Designing a minibinder against a tail fiber protein

The target was a tail fiber protein, or possibly one domain of it. Its site consisted mostly of loops, with a few residues from strands, and mixed hydrophobic side chains with acidic ones.

Target sequence: MAYTLGSYSLLSNAAATGSAVSWPGGRGVFSVYAGTFSGATVKLQWSPDDGTTWLDVDNTGDTFVTLTAAGSGLFELPACSIRAFISGGPPSGIYAVAKSVKA

Starting binder, 94 residues: SALMQFFKFLYIVIGFKKDDSKEEMKKKIKKLVESGKIEKYIKFMAHNLAEAIPHPELKKIGKELKKAKTKEERLKVLEKFVEVHDKLRKELLQ

Predicted starting complex, target first:
């Protein structure tokens, strides 16, 4: 299987939850690489129905792609929609990306 | 894994429960097919079973689901899916 390698911007200078972005499936790295969290949590979510229903990538208690400060985590998802979900804060200037990696 | 996220979809969105019997899961699928509520998930399920999840039995199911056009055809394929899912979750949940 060939994977489409890419970089998918999820948040750009943001203070609130991002819009849905298409994910082609496979392994990736979710990174939050700039901004002031101010007590916020930024986490990766995915949707099987193009944004009507959102599921957490992490299970309860996991922090692989549930971040309270700049950082990154590995994930693997089906082909779906993804977003960066923000709670708490409010944060400012948040930048987040999902980057495809080879399996 | 993509398979475990697909299971999360089954439990949270489709509504399977971990203690459902195979027969209970088939009953739930039949209701979703008859009501039409499954229709918005068919493309997602077919694509990911056929293309994204590296499991031979699921790949076969995904390819069949891509070809199924009627409620009756989809129900038959999804019942096969329940058989395979039941086998896999028991292997993974020992």
């Amino acid at each position: 299987m060939a994977y489409t390698l890419g970089s998918y911007s999820l948040l750009s200078n943001a203070a609130a939850t991002g819009s849905a972005v298409s994910w082609p499936g496979g392994r990736g790295v979710f990174s939050v690489y700039a901004g002031t969290f101010s007590g916020a949590t930024v986490k990766l979510q995915w949707s099987p129905d193009d944004g009507t229903t959102w599921l957490d990538v992490d299970n309860t208690g996991d922090t692989f792609v549930t971040l309270t400060a700049a950082g990154s985590g590995l994930f693997e998802l089906p082909a779906c929609s993804i977003r960066a979900f923000i709670s708490g804060g409010p944060p400012s200037g948040i930048y987040a990306v999902a980057k495809s990696v080879k399996a | 894994s993509a398979l475990m996220q697909f299971f999360k979809f089954l439990y949270i969105v489709i509504g399977f429960k971990k203690d459902d019997s195979k027969e209970e899961m088939k009953k739930k699928i039949k209701k979703l097919v008859e009501s039409g509520k499954i229709e918005k998930y068919i493309k997602f399920m077919a694509h990911n079973l056929a293309e994204a999840i590296p499991h031979p039995e699921l790949k076969k199911i995904g390819k069949e689901l891509k070809k199924a056009k009627t409620k009756e055809e989809r129900l038959k394929v999804l019942e096969k899916f329940v058989e395979v899912h039941d086998k896999l979750r028991k292997e993974l949940l020992q």

The structures were computed rather than measured, so every effect on binding described here is a prediction.

In the starting model, the binder's first helix placed A2 against target P78, while Q5 hydrogen-bonded to target W46 and the V57 backbone. Binder F9 and F44 both lay against target W46 and P48. From the third helix, Y41 met target D49 and N48 met target P78 and A79. Each round edited the current lead, the best design so far, and was compared with it.

Round 1 made S1M, F44E and E51D, and predicted affinity fell sharply. Binder F44 had covered target W46, P48 and P78, and the variant had no reliable placement. Putting a charge against those rings is the likeliest cause, since binder S1 only grazed the target and E51 made no steady contact.

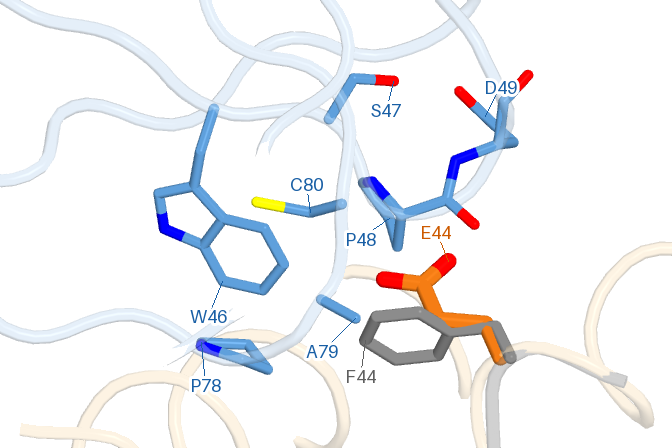
F44E overlaid on the earlier pose near target W46, P48 and P78, with the old side chain gray, the new one orange and target residues blue. The close-ups each come from a single predicted structure, whose polar contacts are dashed; the discussion ignores those that don't recur across predictions.

With S1A, K8M and I12V in round 2, the modelled interaction got much weaker. Binder K8 had hydrogen-bonded to target N59 and the backbone of D56 and V57, and I12 had rested on target L55. No dependable pose remained. Methionine lacks lysine's amino group, which may explain the loss.

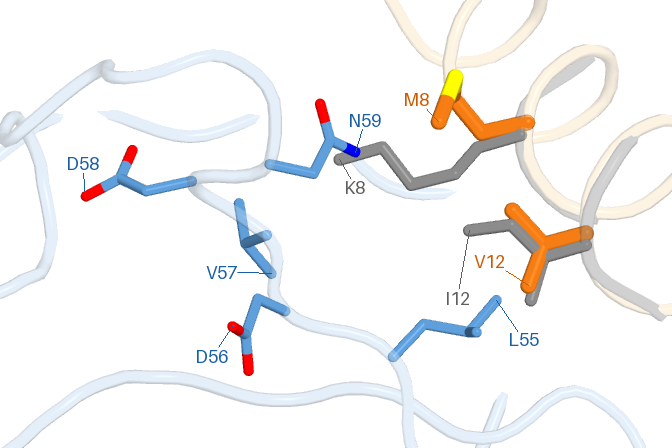
K8M and I12V beside target L55, D56, V57 and N59.

Round 3 combined I12N, V13P and A52V, and the design ranked higher. In the binder's loop, N12 kept the contact with target L55, while P13 lay against target T53 in place of L55. V52 lightly touched target P24 to G26 and L77 to A79, where alanine had made no steady contact. Binder K8 lost its bond to target N59 but gained a salt bridge with D58. Valine's extra reach or a stiffer loop may have helped, though neither was tested alone. This became the current lead.

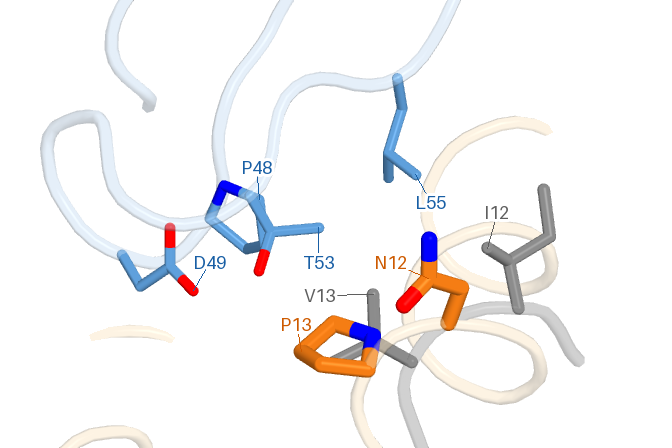
V13P and I12N beside target P48, T53 and L55.

N12D, Y41H and N48D, in round 4, left the binder far less likely to bind, by the model, with no convincing pose. Binder Y41 had hydrogen-bonded to target D49, and N48 to the target A79 backbone. Aspartate cannot donate a hydrogen bond as asparagine can, and the added negative charges probably suited this acidic site poorly.

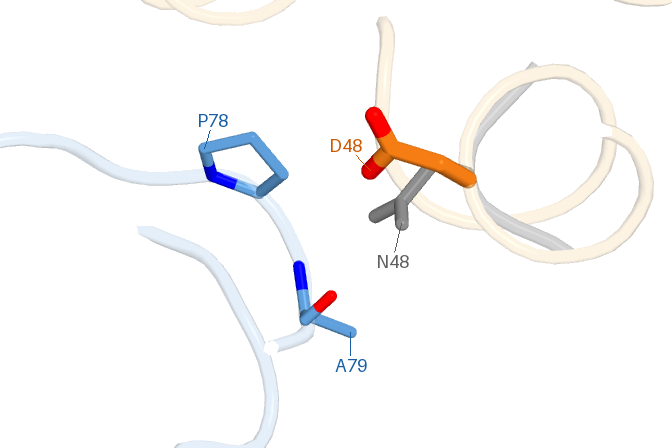
N48D overlaid on the earlier pose at target P78 and A79.

Round 5 tried S1Y, Q5N and Y41R, which scored far below the current lead. Binder Q5 had sat among target W46, V57, L77 and P78, and Y41 against target D49. The variant could not be placed reliably, so it is unclear whether the shorter amide, the lost ring or the bulkier terminus was responsible.

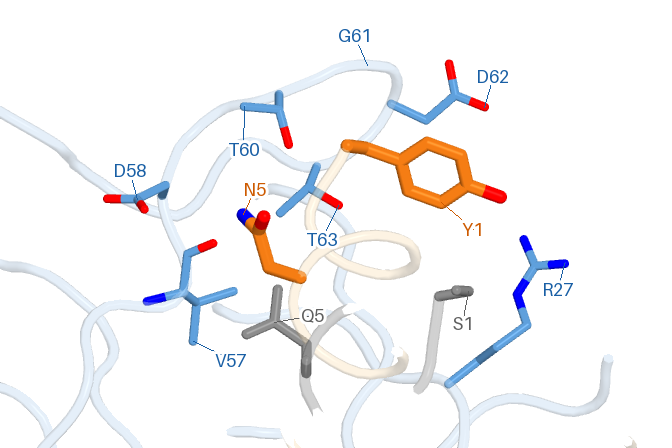
Q5N and S1Y overlaid on the earlier pose near target R27, V57 and D58.

In round 6, F9L, K40E and N48M brought a steep fall in predicted affinity and left the pose uncertain. Leucine removed the binder's ring from beside target W46 and P48, and methionine removed the amide that bonded to target A79. K40E also put an acid near target D49. Any of these could have hurt.

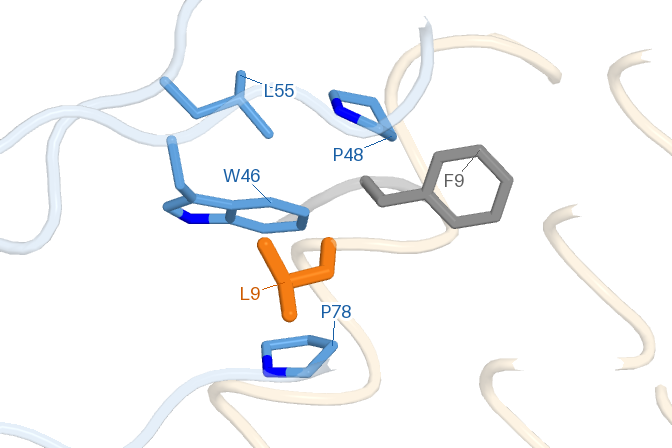
F9L overlaid on the earlier pose by target W46 and P48.

Round 7 introduced Q5N, H55D and E79L, and predicted affinity rose. Binder N5 kept the hydrogen bond to target W46 and the packing against L77 and P78, but bonded to the backbone of D58 and E76 in place of V57. Binder M4 came to rest on target D58, while K8 lost its salt bridge there. The shorter amide seems to have fitted well, although the edits at binder positions 55 and 79, neither in steady contact, could have acted indirectly. Round 5 had also contained Q5N, so its effect evidently has to be read alongside the accompanying edits. This design became the current lead.

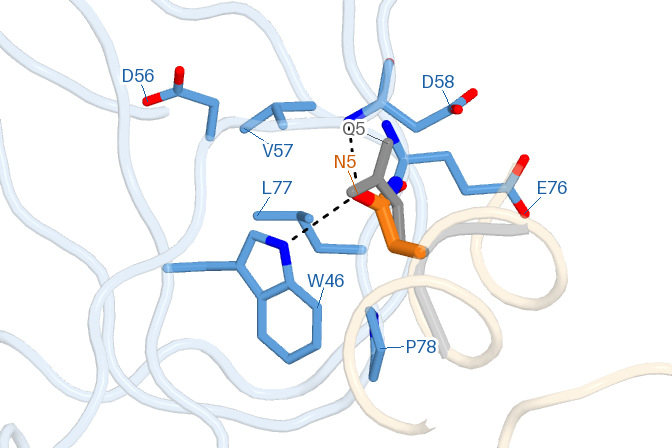
Q5N among target W46, D58, E76 and P78.

N5R, F44L and V52W followed in round 8 and ranked much lower, without a trustworthy pose. Arginine was probably too long for the hydrogen bonds of binder N5, and leucine offered less surface to target W46 and the prolines. Tryptophan may have crowded target G25, which binder V52 now lay against.

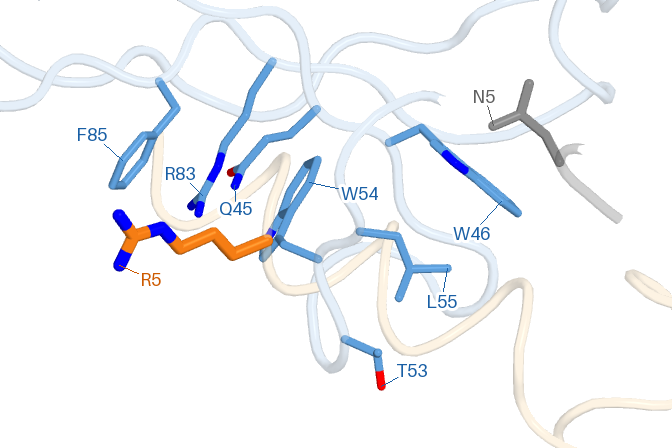
N5R overlaid on the earlier pose near target Q45, W46 and L55.

The modelled interaction also weakened greatly in round 9, with S1M, F9N and F44Y. Both binder phenylalanines had packed against target W46 and P48, and the model found no settled arrangement without them. An amide and a hydroxyl may have been costly to bury on that patch.

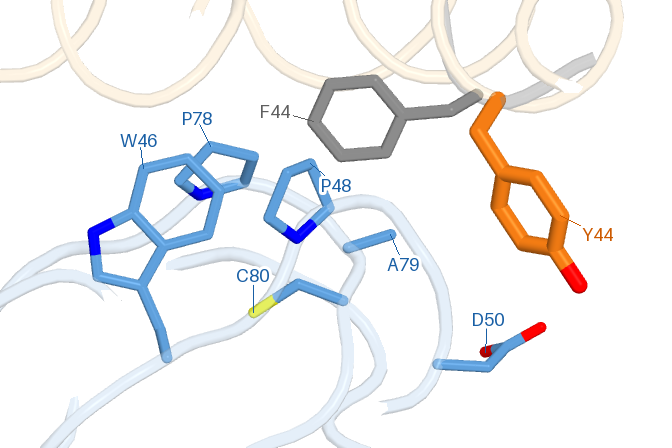
F44Y overlaid on the earlier pose by target W46, P48 and P78.

Round 10 made N12K, P13H and H47E, and the variant scored well below the current lead, its placement unresolved. Binder N12 had leaned on target L55, but P13 and H47 only brushed the target. These contacts explain little, though losing proline could have changed the loop's shape.

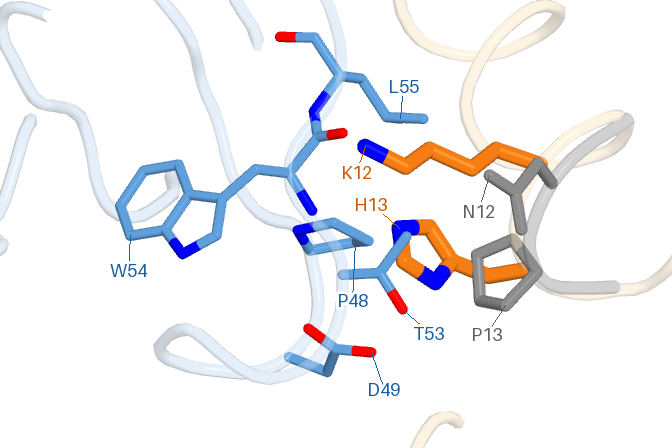
P13H and N12K overlaid on the earlier pose near target P48, T53 and L55.

For N5Y, K40Q and V52Y in round 11, predicted affinity dropped steeply and no firm pose emerged. Large rings replaced the compact binder residues beside target W46 and G25, so crowding is a reasonable inference. Binder K40 had been only marginally in contact.

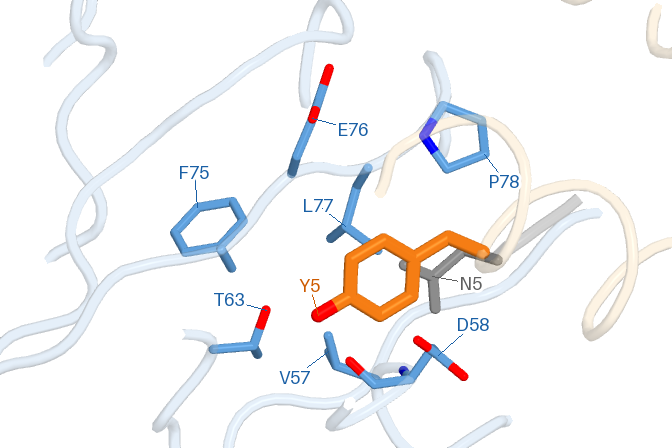
N5Y overlaid on the earlier pose near target D58, E76 and P78.

Round 12 brought K8V, P13Y and H47Y, and the design ranked far lower. The binder shifted. Y13 hydrogen-bonded to target W46 and the backbone of D56 and V57, and Y47 packed against target A79. However, V8 lost lysine's hold on target D56 and D58, and binder A2 left target E76, L77 and P78. The new contacts apparently did not make up for displacing the first helix.

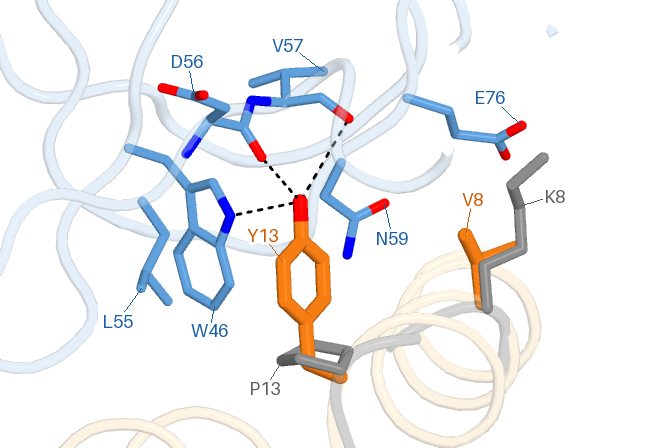
P13Y and K8V near target W46, D56, V57 and E76, with the old binder overlaid on the new pose.

After N5H, F44M and N48H in round 13, binding was much less likely, by the model, and the pose was undetermined. All three binder positions had touched target P78. Histidine can form hydrogen bonds, but perhaps not with asparagine's geometry, and methionine lacks phenylalanine's flat face.

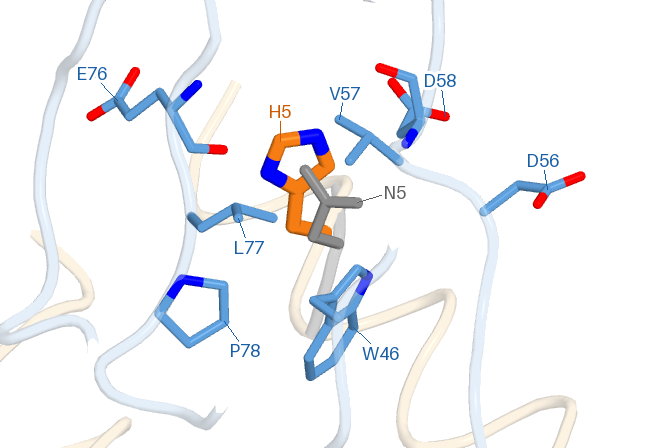
N5H overlaid on the earlier pose among target W46, D58 and E76.

Round 14 tested S1F, M4N and P13Q, and the modelled interaction got considerably weaker. Binder Q13 reached target L55, and K43 gained a salt bridge with target D50. But F1 only skimmed the target, N4 nearly lost methionine's contact with target D58, and the unedited N5 lost both its bond to target W46 and its packing on D58. A loosened first helix seems to have outweighed the gains.

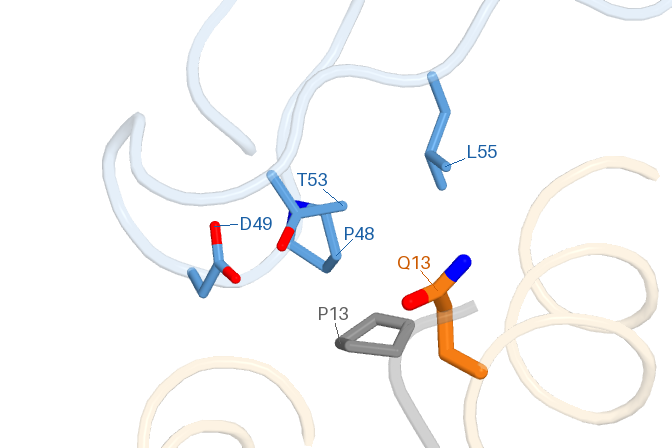
P13Q beside target P48, T53 and L55.

S1N, K8P and V52A, in round 15, scored far below the current lead and gave no credible pose. Proline could not replace binder K8's bond to the target D56 backbone and may have distorted the helix. Alanine also shortened the binder's reach toward target G25.

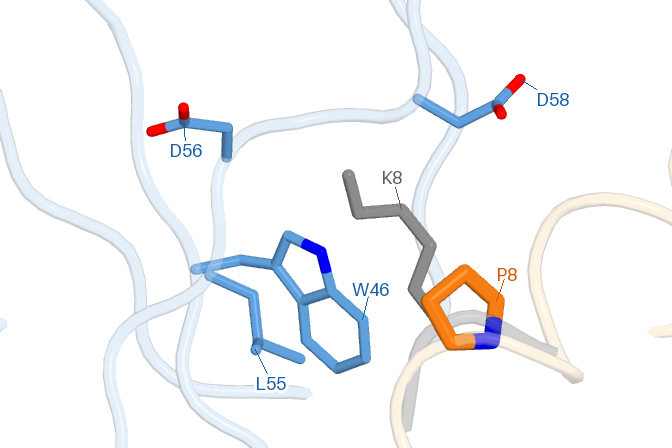
K8P overlaid on the earlier pose near target D56 and D58.

Predicted affinity fell a long way with K40I, N48D and V52T in round 16, and the binder had no reliable position. N48D again removed the amide that bonded to target A79. Threonine is close to valine in size, but would have presented a polar group to target G25.

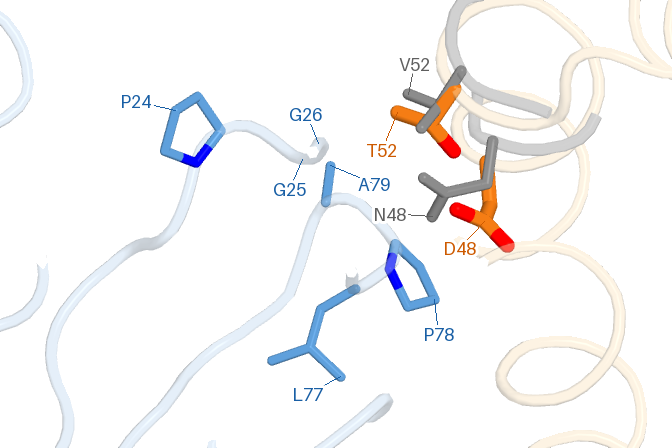
N48D and V52T overlaid on the earlier pose near target G25, P78 and A79.

Round 17 made S1T, N5D and F6M, which ranked much lower, with the pose in doubt. Binder S1 and F6 had hardly touched the target, making N5D the main suspect. It kept the size but exchanged a hydrogen-bond donor for a negative charge beside target D58 and E76.

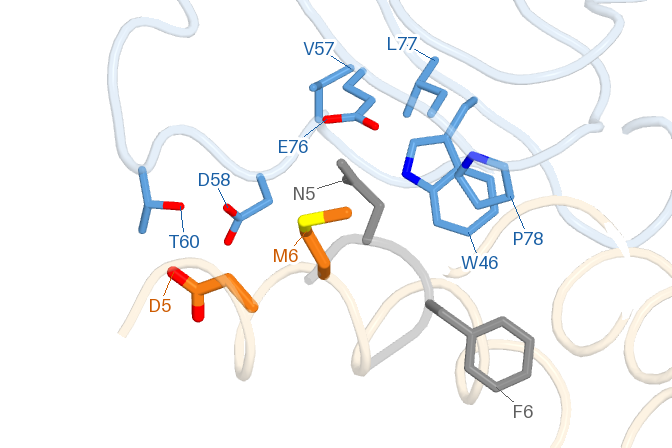
N5D and F6M overlaid on the earlier pose near target W46, D58 and E76.

With M4F, N48D and V52F in round 18, the modelled interaction was far weaker and no dependable pose formed. Rigid rings replaced the binder side chains resting on target D58 and G25. Every variant carrying N48D fared badly, although that edit was never made alone.

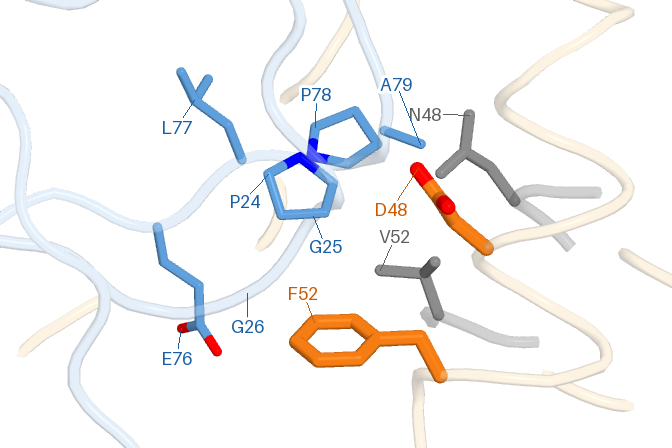
V52F and N48D near target G25, P78 and A79.

Round 19 combined A2E, K8A and N12E, and predicted affinity fell heavily, leaving no clear placement. Binder A2 had fitted against target E76, L77 and P78, K8 against target D56 and D58, and N12 against target L55. Adding acids while removing a lysine probably increased repulsion from the site.

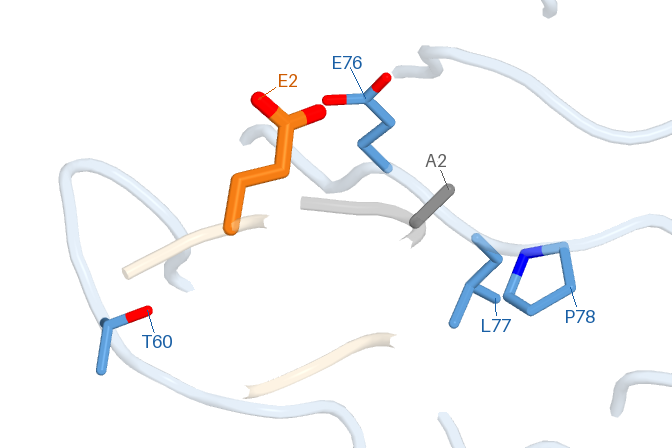
A2E overlaid on the earlier pose by target E76, L77 and P78.

The best design came from round 7 and carried Q5N, I12N, V13P, A52V, H55D and E79L. It ranked far above the start, and its interface was predicted with confidence.

Final binder: SALMNFFKFLYNPIGFKKDDSKEEMKKKIKKLVESGKIEKYIKFMAHNLAEVIPDPELKKIGKELKKAKTKEERLKVLLKFVEVHDKLRKELLQ

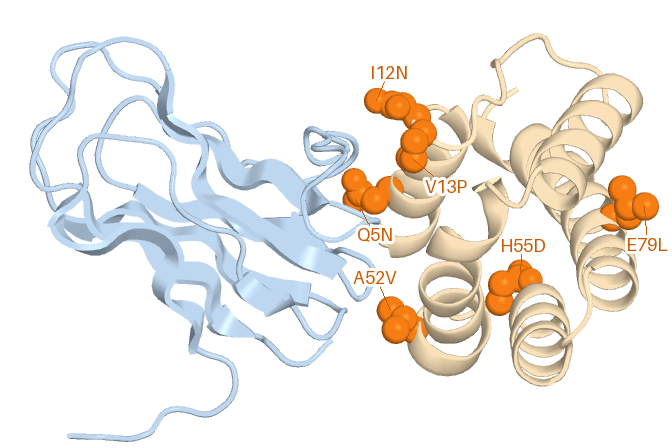
The final complex, with the target pale blue, the binder pale orange and side chains that differ from the start as orange spheres.

Because edits came in groups, the preferences at single positions are inferences. The predictions favor phenylalanines at binder positions 9 and 44, covering the hydrophobic patch of target W46, P48 and P78. Around it they favor neutral amides: binder N5 bonding to target W46 and the D58 and E76 backbone, and binder N48 to the target A79 backbone. Binder K8 and Y41 supply hydrogen bonds to target D56 and D49, and M4 lies along target D58. Compact residues suit the edges, with binder A2 by target P78, N12 by target L55, P13 in the loop and V52 by target G25. The predictions disfavor new acids facing this site, bulky side chains at binder positions 5 and 52, and extra contacts gained at the cost of the first helix's fit.